# Fitting a minibinder to a Domibacillus kinase

The starting design is a 65-residue minibinder with three helices, modelled against UDP-N-acetylglucosamine kinase from Domibacillus.

Target: MKKIVFISGASGAGKTTLCEVLTTRISPAYRYEIAGIDMDEVYKFVDRRFSSRYGEQLYKLARQNTGSLTNNFLQNGIHTVFIFGIEVYNKQYVREVLACVEMDAQTQVYHFTLTPPKSKIIERLMKRQNKVPHWFHMHLLERQHYYDAKWTVPIDNSSLTPPETIDIILQKVIKTKGTDAFFIKPE

Starting binder: SDADFLSEAEIRLLARSPEFRDAHRRFLAAHGITPHGFDGSSPNEEALYEEYKRFLRDQLRELLR

The two are predicted to dock like this:
């Protein structure tokens, strides 16, 4: 059964570390049948700096490239693809990725949002860039508000290690049906 | 500091308001602010950021009426 697992959240929520753990420790334990895509690396194919001048059309292209890469993995023996990204935090952006994936009725889609408290995000940003940038409040307001949404599962990872966080996500993916909110349903 | 501009509770209050979410998207579009704006590369960033903070305060005030 093919599975696509989106993990989103604000910058500083821990996505890069999760992708590193997935691809260095967990995927080998699953016989290399799991792939992880860090969309920060996809954005950087065009501009290594990943700056504010990376316009919306380039973000859209990166979502399309992520979808194409996901499709290639699923067609070549990878049964589960994790997609880590700040720019898949809403249903429209998720649909832009999925539009490039050849999905069947058995393909399951899951979406998780990392929701650590503000203080944890500040701590991480201060370590990474020695300041809290002007975009901080905008990112929280846009990317962490989904506590009551039915299409994403919030995960407060503030008291979890990266392996524990991935383990919780895998358990939920095994035990729950994916959401069909992202599919264009036939009439 | 700027990190303390809005408390966690204030962020959650704003984020859960459909009216705020609509106004926020309109503000960002009207000012050409992308999801990655305010990264220090724009010549007008400081003025735009001060306007954004004022917008957020006004919205919070409206919700607390």

The binder's helices gather around the target helix running from H137 to H145. Its N-terminal loop lies against target K118 and H137, while the loop after helix 2 reaches target S52, E87 and W135. Every structure and binding outcome here is computed, and nothing was measured. Each round mutates the running best and is compared with it.

## 1. Do F5L, F27W and L48Q send predicted binding up, down or nowhere?

Up. In the N-terminal loop, L5 rests on target H137 as phenylalanine did. Positions 27 and 48, in helices 2 and 3, have no lasting target contact before or after. Binder F38 gains target M138, while binder H24 loses target E142. These shifts don't clearly explain the gain, but all three mutations carry forward.

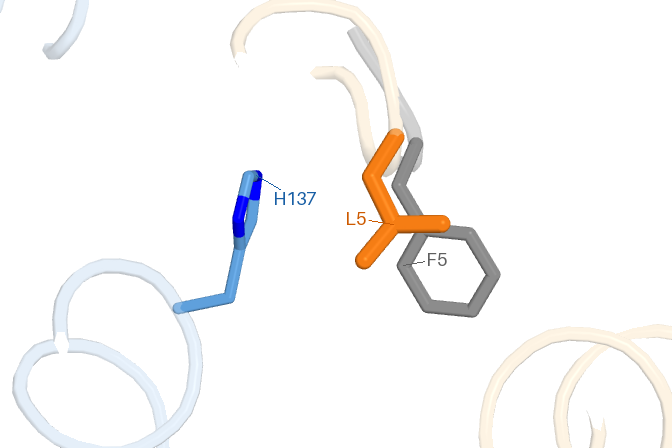
F5L beside target H137, with the old side chain gray, the new one orange and target residues blue. Dashes in these pictures mark polar contacts in a single prediction; the text follows the consensus of the predictions, so the two can differ.

## 2. Are L5F, P35Y and Y49R expected to increase affinity?

No, a large decrease is expected, and the binder cannot be placed reliably. L5F restores a residue that docked in the starting design, so suspicion falls on replacing the rigid loop proline or helix 3's aromatic contact with target H134.

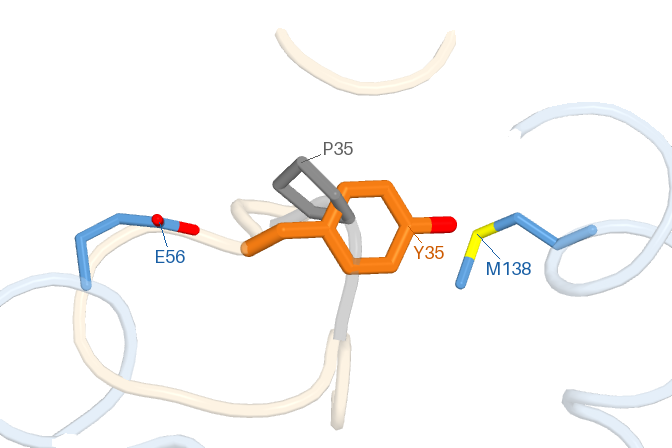
P35Y near target E56 and M138, overlaid on the earlier pose.

## 3. Is predicted binding preserved with F38N, D39F and Y52D?

No, it is greatly reduced, with no dependable pose. Loop residue F38 lay against target H134, W135 and M138, and D39 hydrogen-bonded to target S52. Helix 3's Y52 also covered target M138, whose nonpolar side chain is probably a poor partner for aspartate.

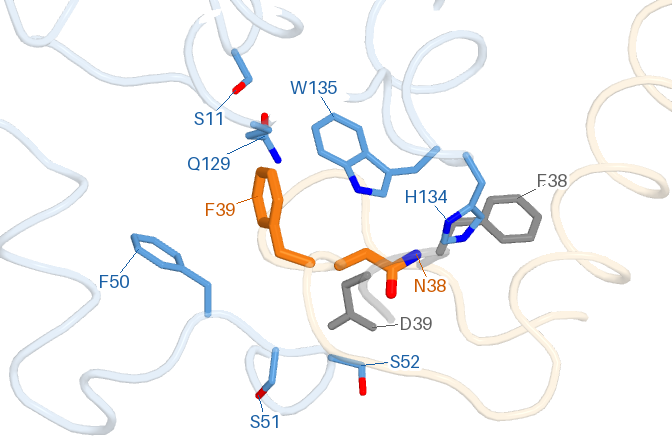
D39F and F38N near target F50, S52, H134 and W135.

## 4. Are D4E, A15G and G37A predicted to strengthen or weaken binding?

They are predicted to weaken it. Position 4 stays peripheral, and loop residue A37 finds target Y59. In helix 1, G15 gives up alanine's packing against target L141 and Q144. Glycine also tends to destabilize helices, making it a plausible contributor.

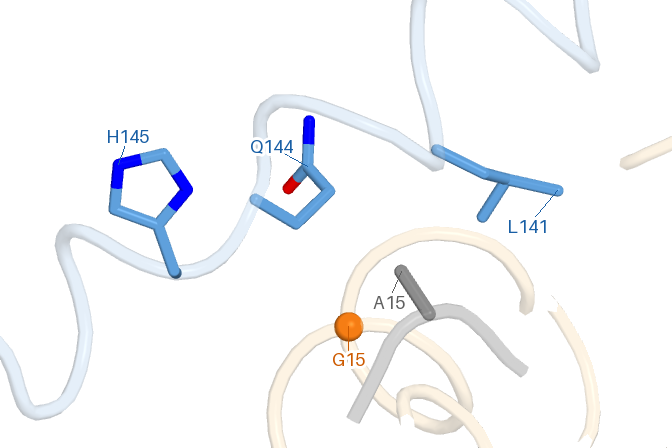
A15G beside target L141, Q144 and H145.

## 5. Does L6M move predicted binding up, down or nowhere?

Down. Methionine in this N-terminal loop position keeps the packing on target H137 and adds L141, but the backbone hydrogen bond to H137 disappears. The shorter, branched leucine may seat the loop better.

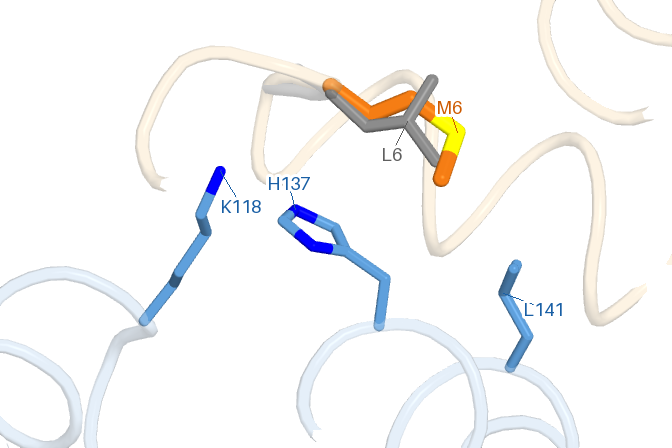
L6M with target K118, H137 and L141.

## 6. Is F20L expected to increase affinity?

No, a large decrease is expected. From helix 2, F20 presses on target L141, whereas leucine makes no consistent target contact. Binder H24 picks up L141, apparently without compensating. Being hydrophobic seems insufficient here, and the ring's reach probably matters.

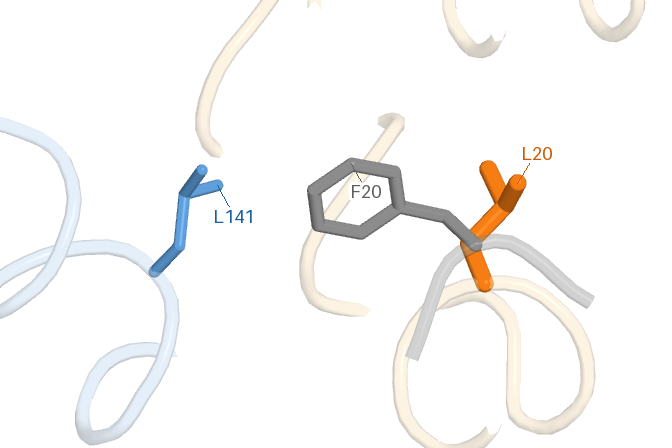
F20L beside target L141.

## 7. Is predicted binding preserved with I11W, R12L and H36K?

No, it is reduced. In the middle loop, K36 turns histidine's hydrogen bonds with target E56 and E87 into salt bridges, but sits near the target's positively charged R143. In helix 1, position 12 still only grazes the target, while W11 spreads onto target K118 and L141. Binder A3 and L6 lose backbone hydrogen bonds, suggesting that tryptophan crowds the N-terminal loop.

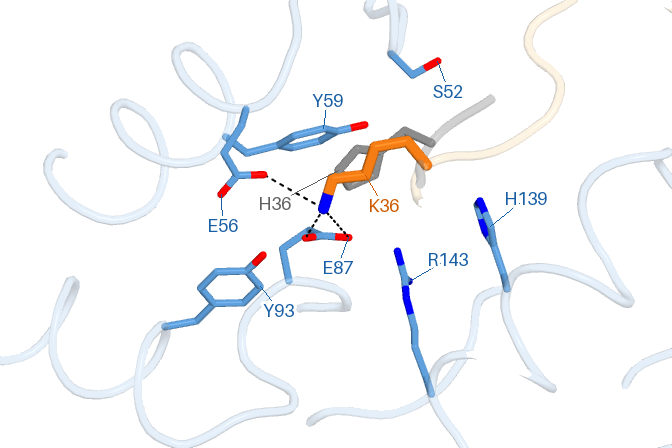
H36K among target E56, Y59, E87 and R143.

## 8. Is R16H predicted to strengthen or weaken binding?

It is predicted to strengthen it. Helix 1's R16 formed a salt bridge with target D148. Histidine instead packs against that aspartate and hydrogen-bonds to it, while binder R12 takes over the salt bridge. The compact ring may make room for both partners. R16H joins the running best.

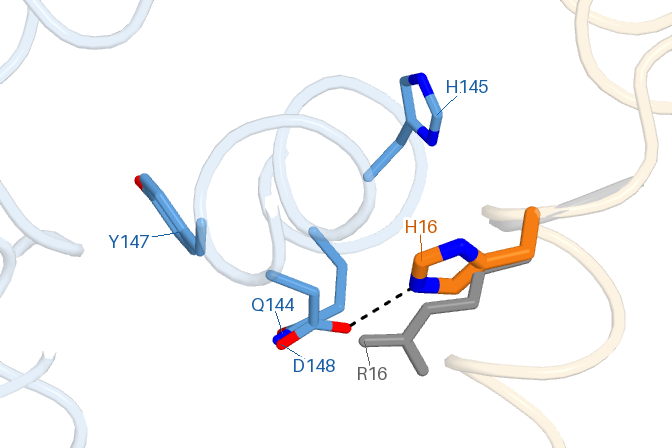
R16H with target Q144, H145, Y147 and D148.

## 9. Do E8S, R21K and E46N send predicted binding up, down or nowhere?

Sharply down, leaving the docking uncertain. Helix 1's E8 packed against target K118 and hydrogen-bonded to its backbone, which serine may be too short to do. Helix 2's R21 lay on target H145, while helix 3's E46 only brushed H134. Their individual effects cannot be separated.

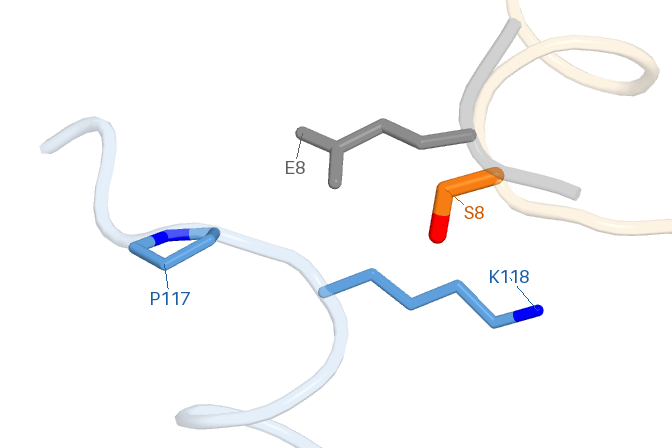
E8S near target P117 and K118, overlaid on the earlier pose.

## 10. Is L5K expected to increase affinity?

No, a large decrease is expected, and no trustworthy pose emerges. Both leucine and phenylalanine can rest on target H137 from this loop position. Lysine probably fails because it brings positive charge to a nonpolar contact near target K118.

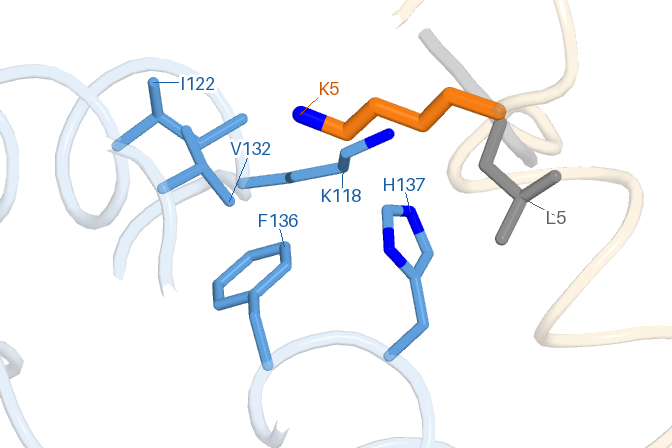
L5K near target K118, I122 and H137, overlaid on the earlier pose.

## 11. Is predicted binding preserved with G37A, F38Q and E46H?

Preserved and improved. In the middle loop, A37 packs against target W135, and its backbone hydrogen-bonds to H139. Q38 gives up phenylalanine's close packing, and helix 3's H46 has no persistent target contact. Binder I33 and P35 gain target W135 and E142, respectively, suggesting that the loop resettles. G37A also appeared in round 4's setback, so its value may depend on its companions. All three mutations are kept.

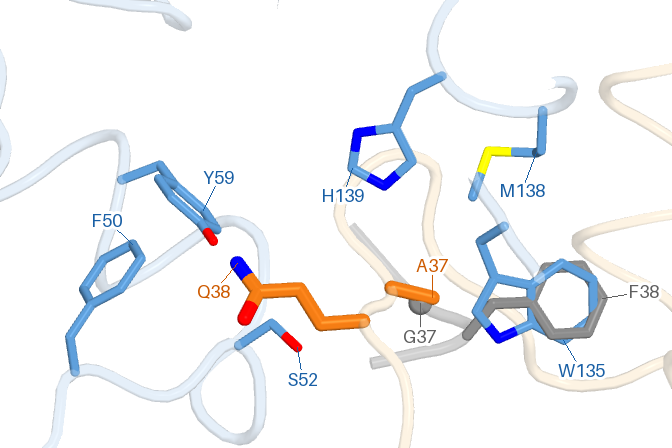
F38Q and G37A near target F50, W135 and H139, with the old binder overlaid on the new pose.

## 12. Are H16R, L28K and A37G predicted to strengthen or weaken binding?

They are predicted to weaken it greatly. R16 trades target H145 and D148 for Y147, and G37 loses the H139 hydrogen bond and most contact with W135. Helix 2's K28 gains a salt bridge with target E142, but that does not rescue the combination.

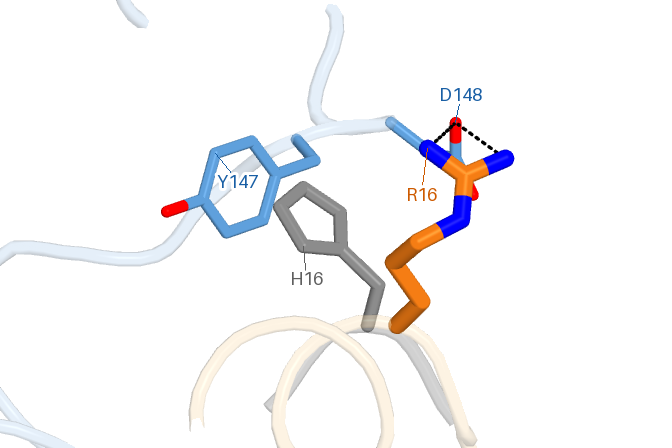
H16R near target Y147 and D148, with the old binder overlaid on the new pose.

## 13. Does I11F move predicted binding up, down or nowhere?

Down. From helix 1, phenylalanine reaches target K118 and L141 but leaves H137. Binder A3 and L6 lose backbone hydrogen bonds to target K118 and H137, just as they did with tryptophan. An aromatic ring here seems to displace the neighboring loop.

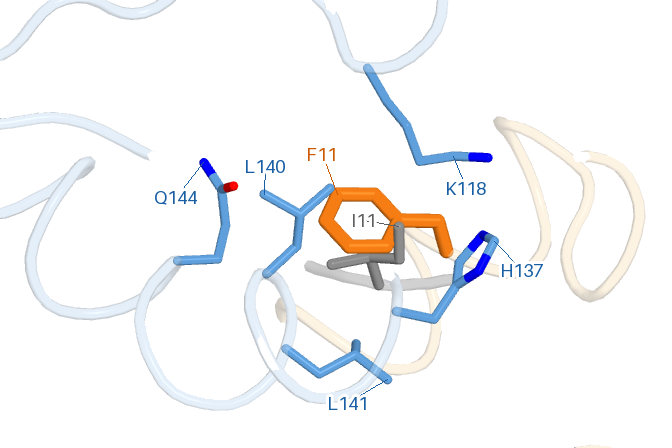
I11F among target K118, H137, L140, L141 and Q144.

## 14. Are R25K, L28R and A37P expected to increase affinity?

No, a large decrease is expected, with no convincing pose. In helix 2, R25 formed a salt bridge with target E142, and L28 covered M138 and E142. Arginine may suit that methionine poorly, while proline could distort the loop beside target W135 and H139.

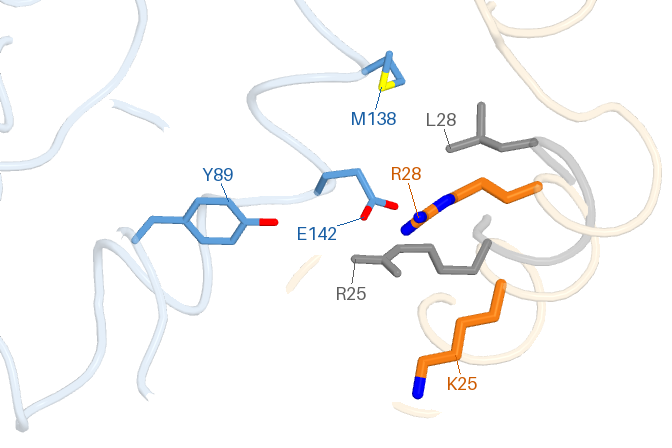
L28R and R25K near target M138 and E142, overlaid on the earlier pose.

## 15. Is predicted binding preserved with R12M, R21K and Y49R?

No, it is greatly reduced, and the binder's placement is unclear. Neutral methionine cannot keep R12's salt bridge with target D148. The other mutations disturb residues lying on the target's rings: R21 on H145, and Y49 on H134 and W135. Both mutations featured in earlier setbacks, though never alone.

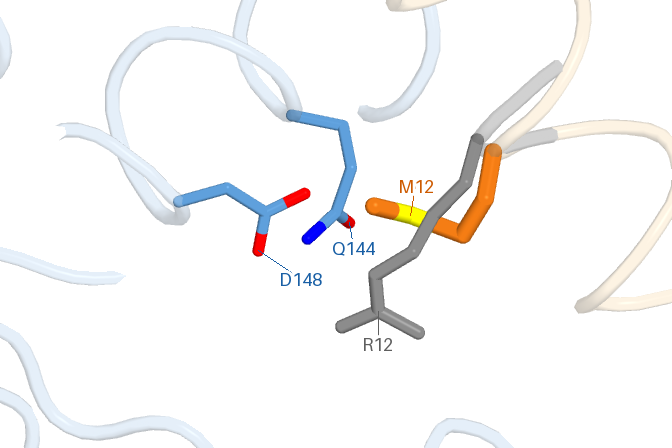
R12M near target Q144 and D148, overlaid on the earlier pose.

## 16. Are H24R, L28K and D39S predicted to strengthen or weaken binding?

They are predicted to weaken it greatly, leaving no reliable pose. Helix 2's H24 and L28 both covered target M138 and E142, where two long, positive side chains may fit badly. In the loop, serine cannot maintain the salt bridge D39 had formed with target K131.

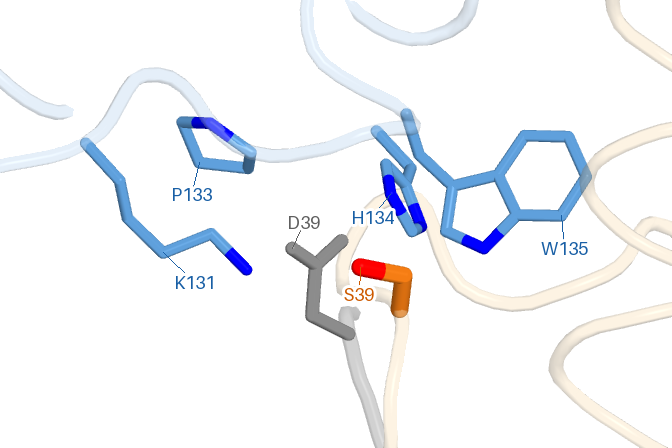
D39S near target K131, P133, H134 and W135, overlaid on the earlier pose.

## What this target wants

The best design comes from round 11 and carries F5L, R16H, F27W, G37A, F38Q, E46H and L48Q. Its interface is modelled with confidence, and its predicted binding is far better than the starting design's.

Final binder: SDADLLSEAEIRLLAHSPEFRDAHRRWLAAHGITPHAQDGSSPNEHAQYEEYKRFLRDQLRELLR

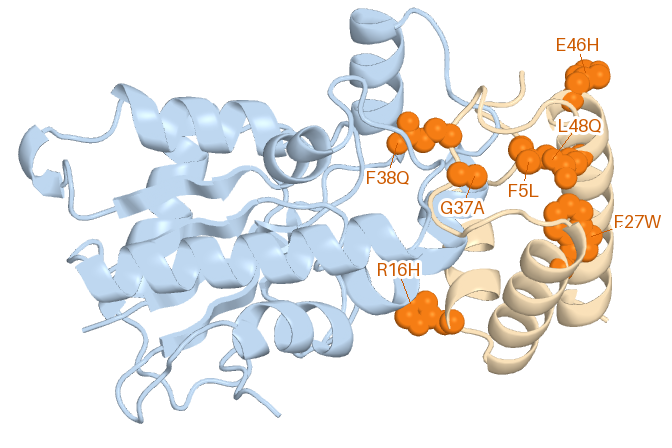
The final complex, with the target pale blue, the binder pale orange and mutated side chains as orange spheres.

The predictions favor well-fitted hydrophobic side chains along target H137, L140 and L141: a nonpolar residue at binder position 5, leucine at 6, isoleucine at 11 and phenylalanine at 20. They also favor histidine at 16, sharing target D148 with binder R12. Single mutations support the choices at 5, 6, 11, 16 and 20.

Evidence elsewhere comes from combined mutations and is less certain. It favors keeping binder H24, R25 and L28 over target M138 and E142, binder A37, Y49 and Y52 around target W135, and the polar contacts of binder E8, H36 and D39.

The clearest things to avoid, by these predictions, are lysine at 5, methionine at 6, aromatic bulk at 11 and shrinking F20 to leucine.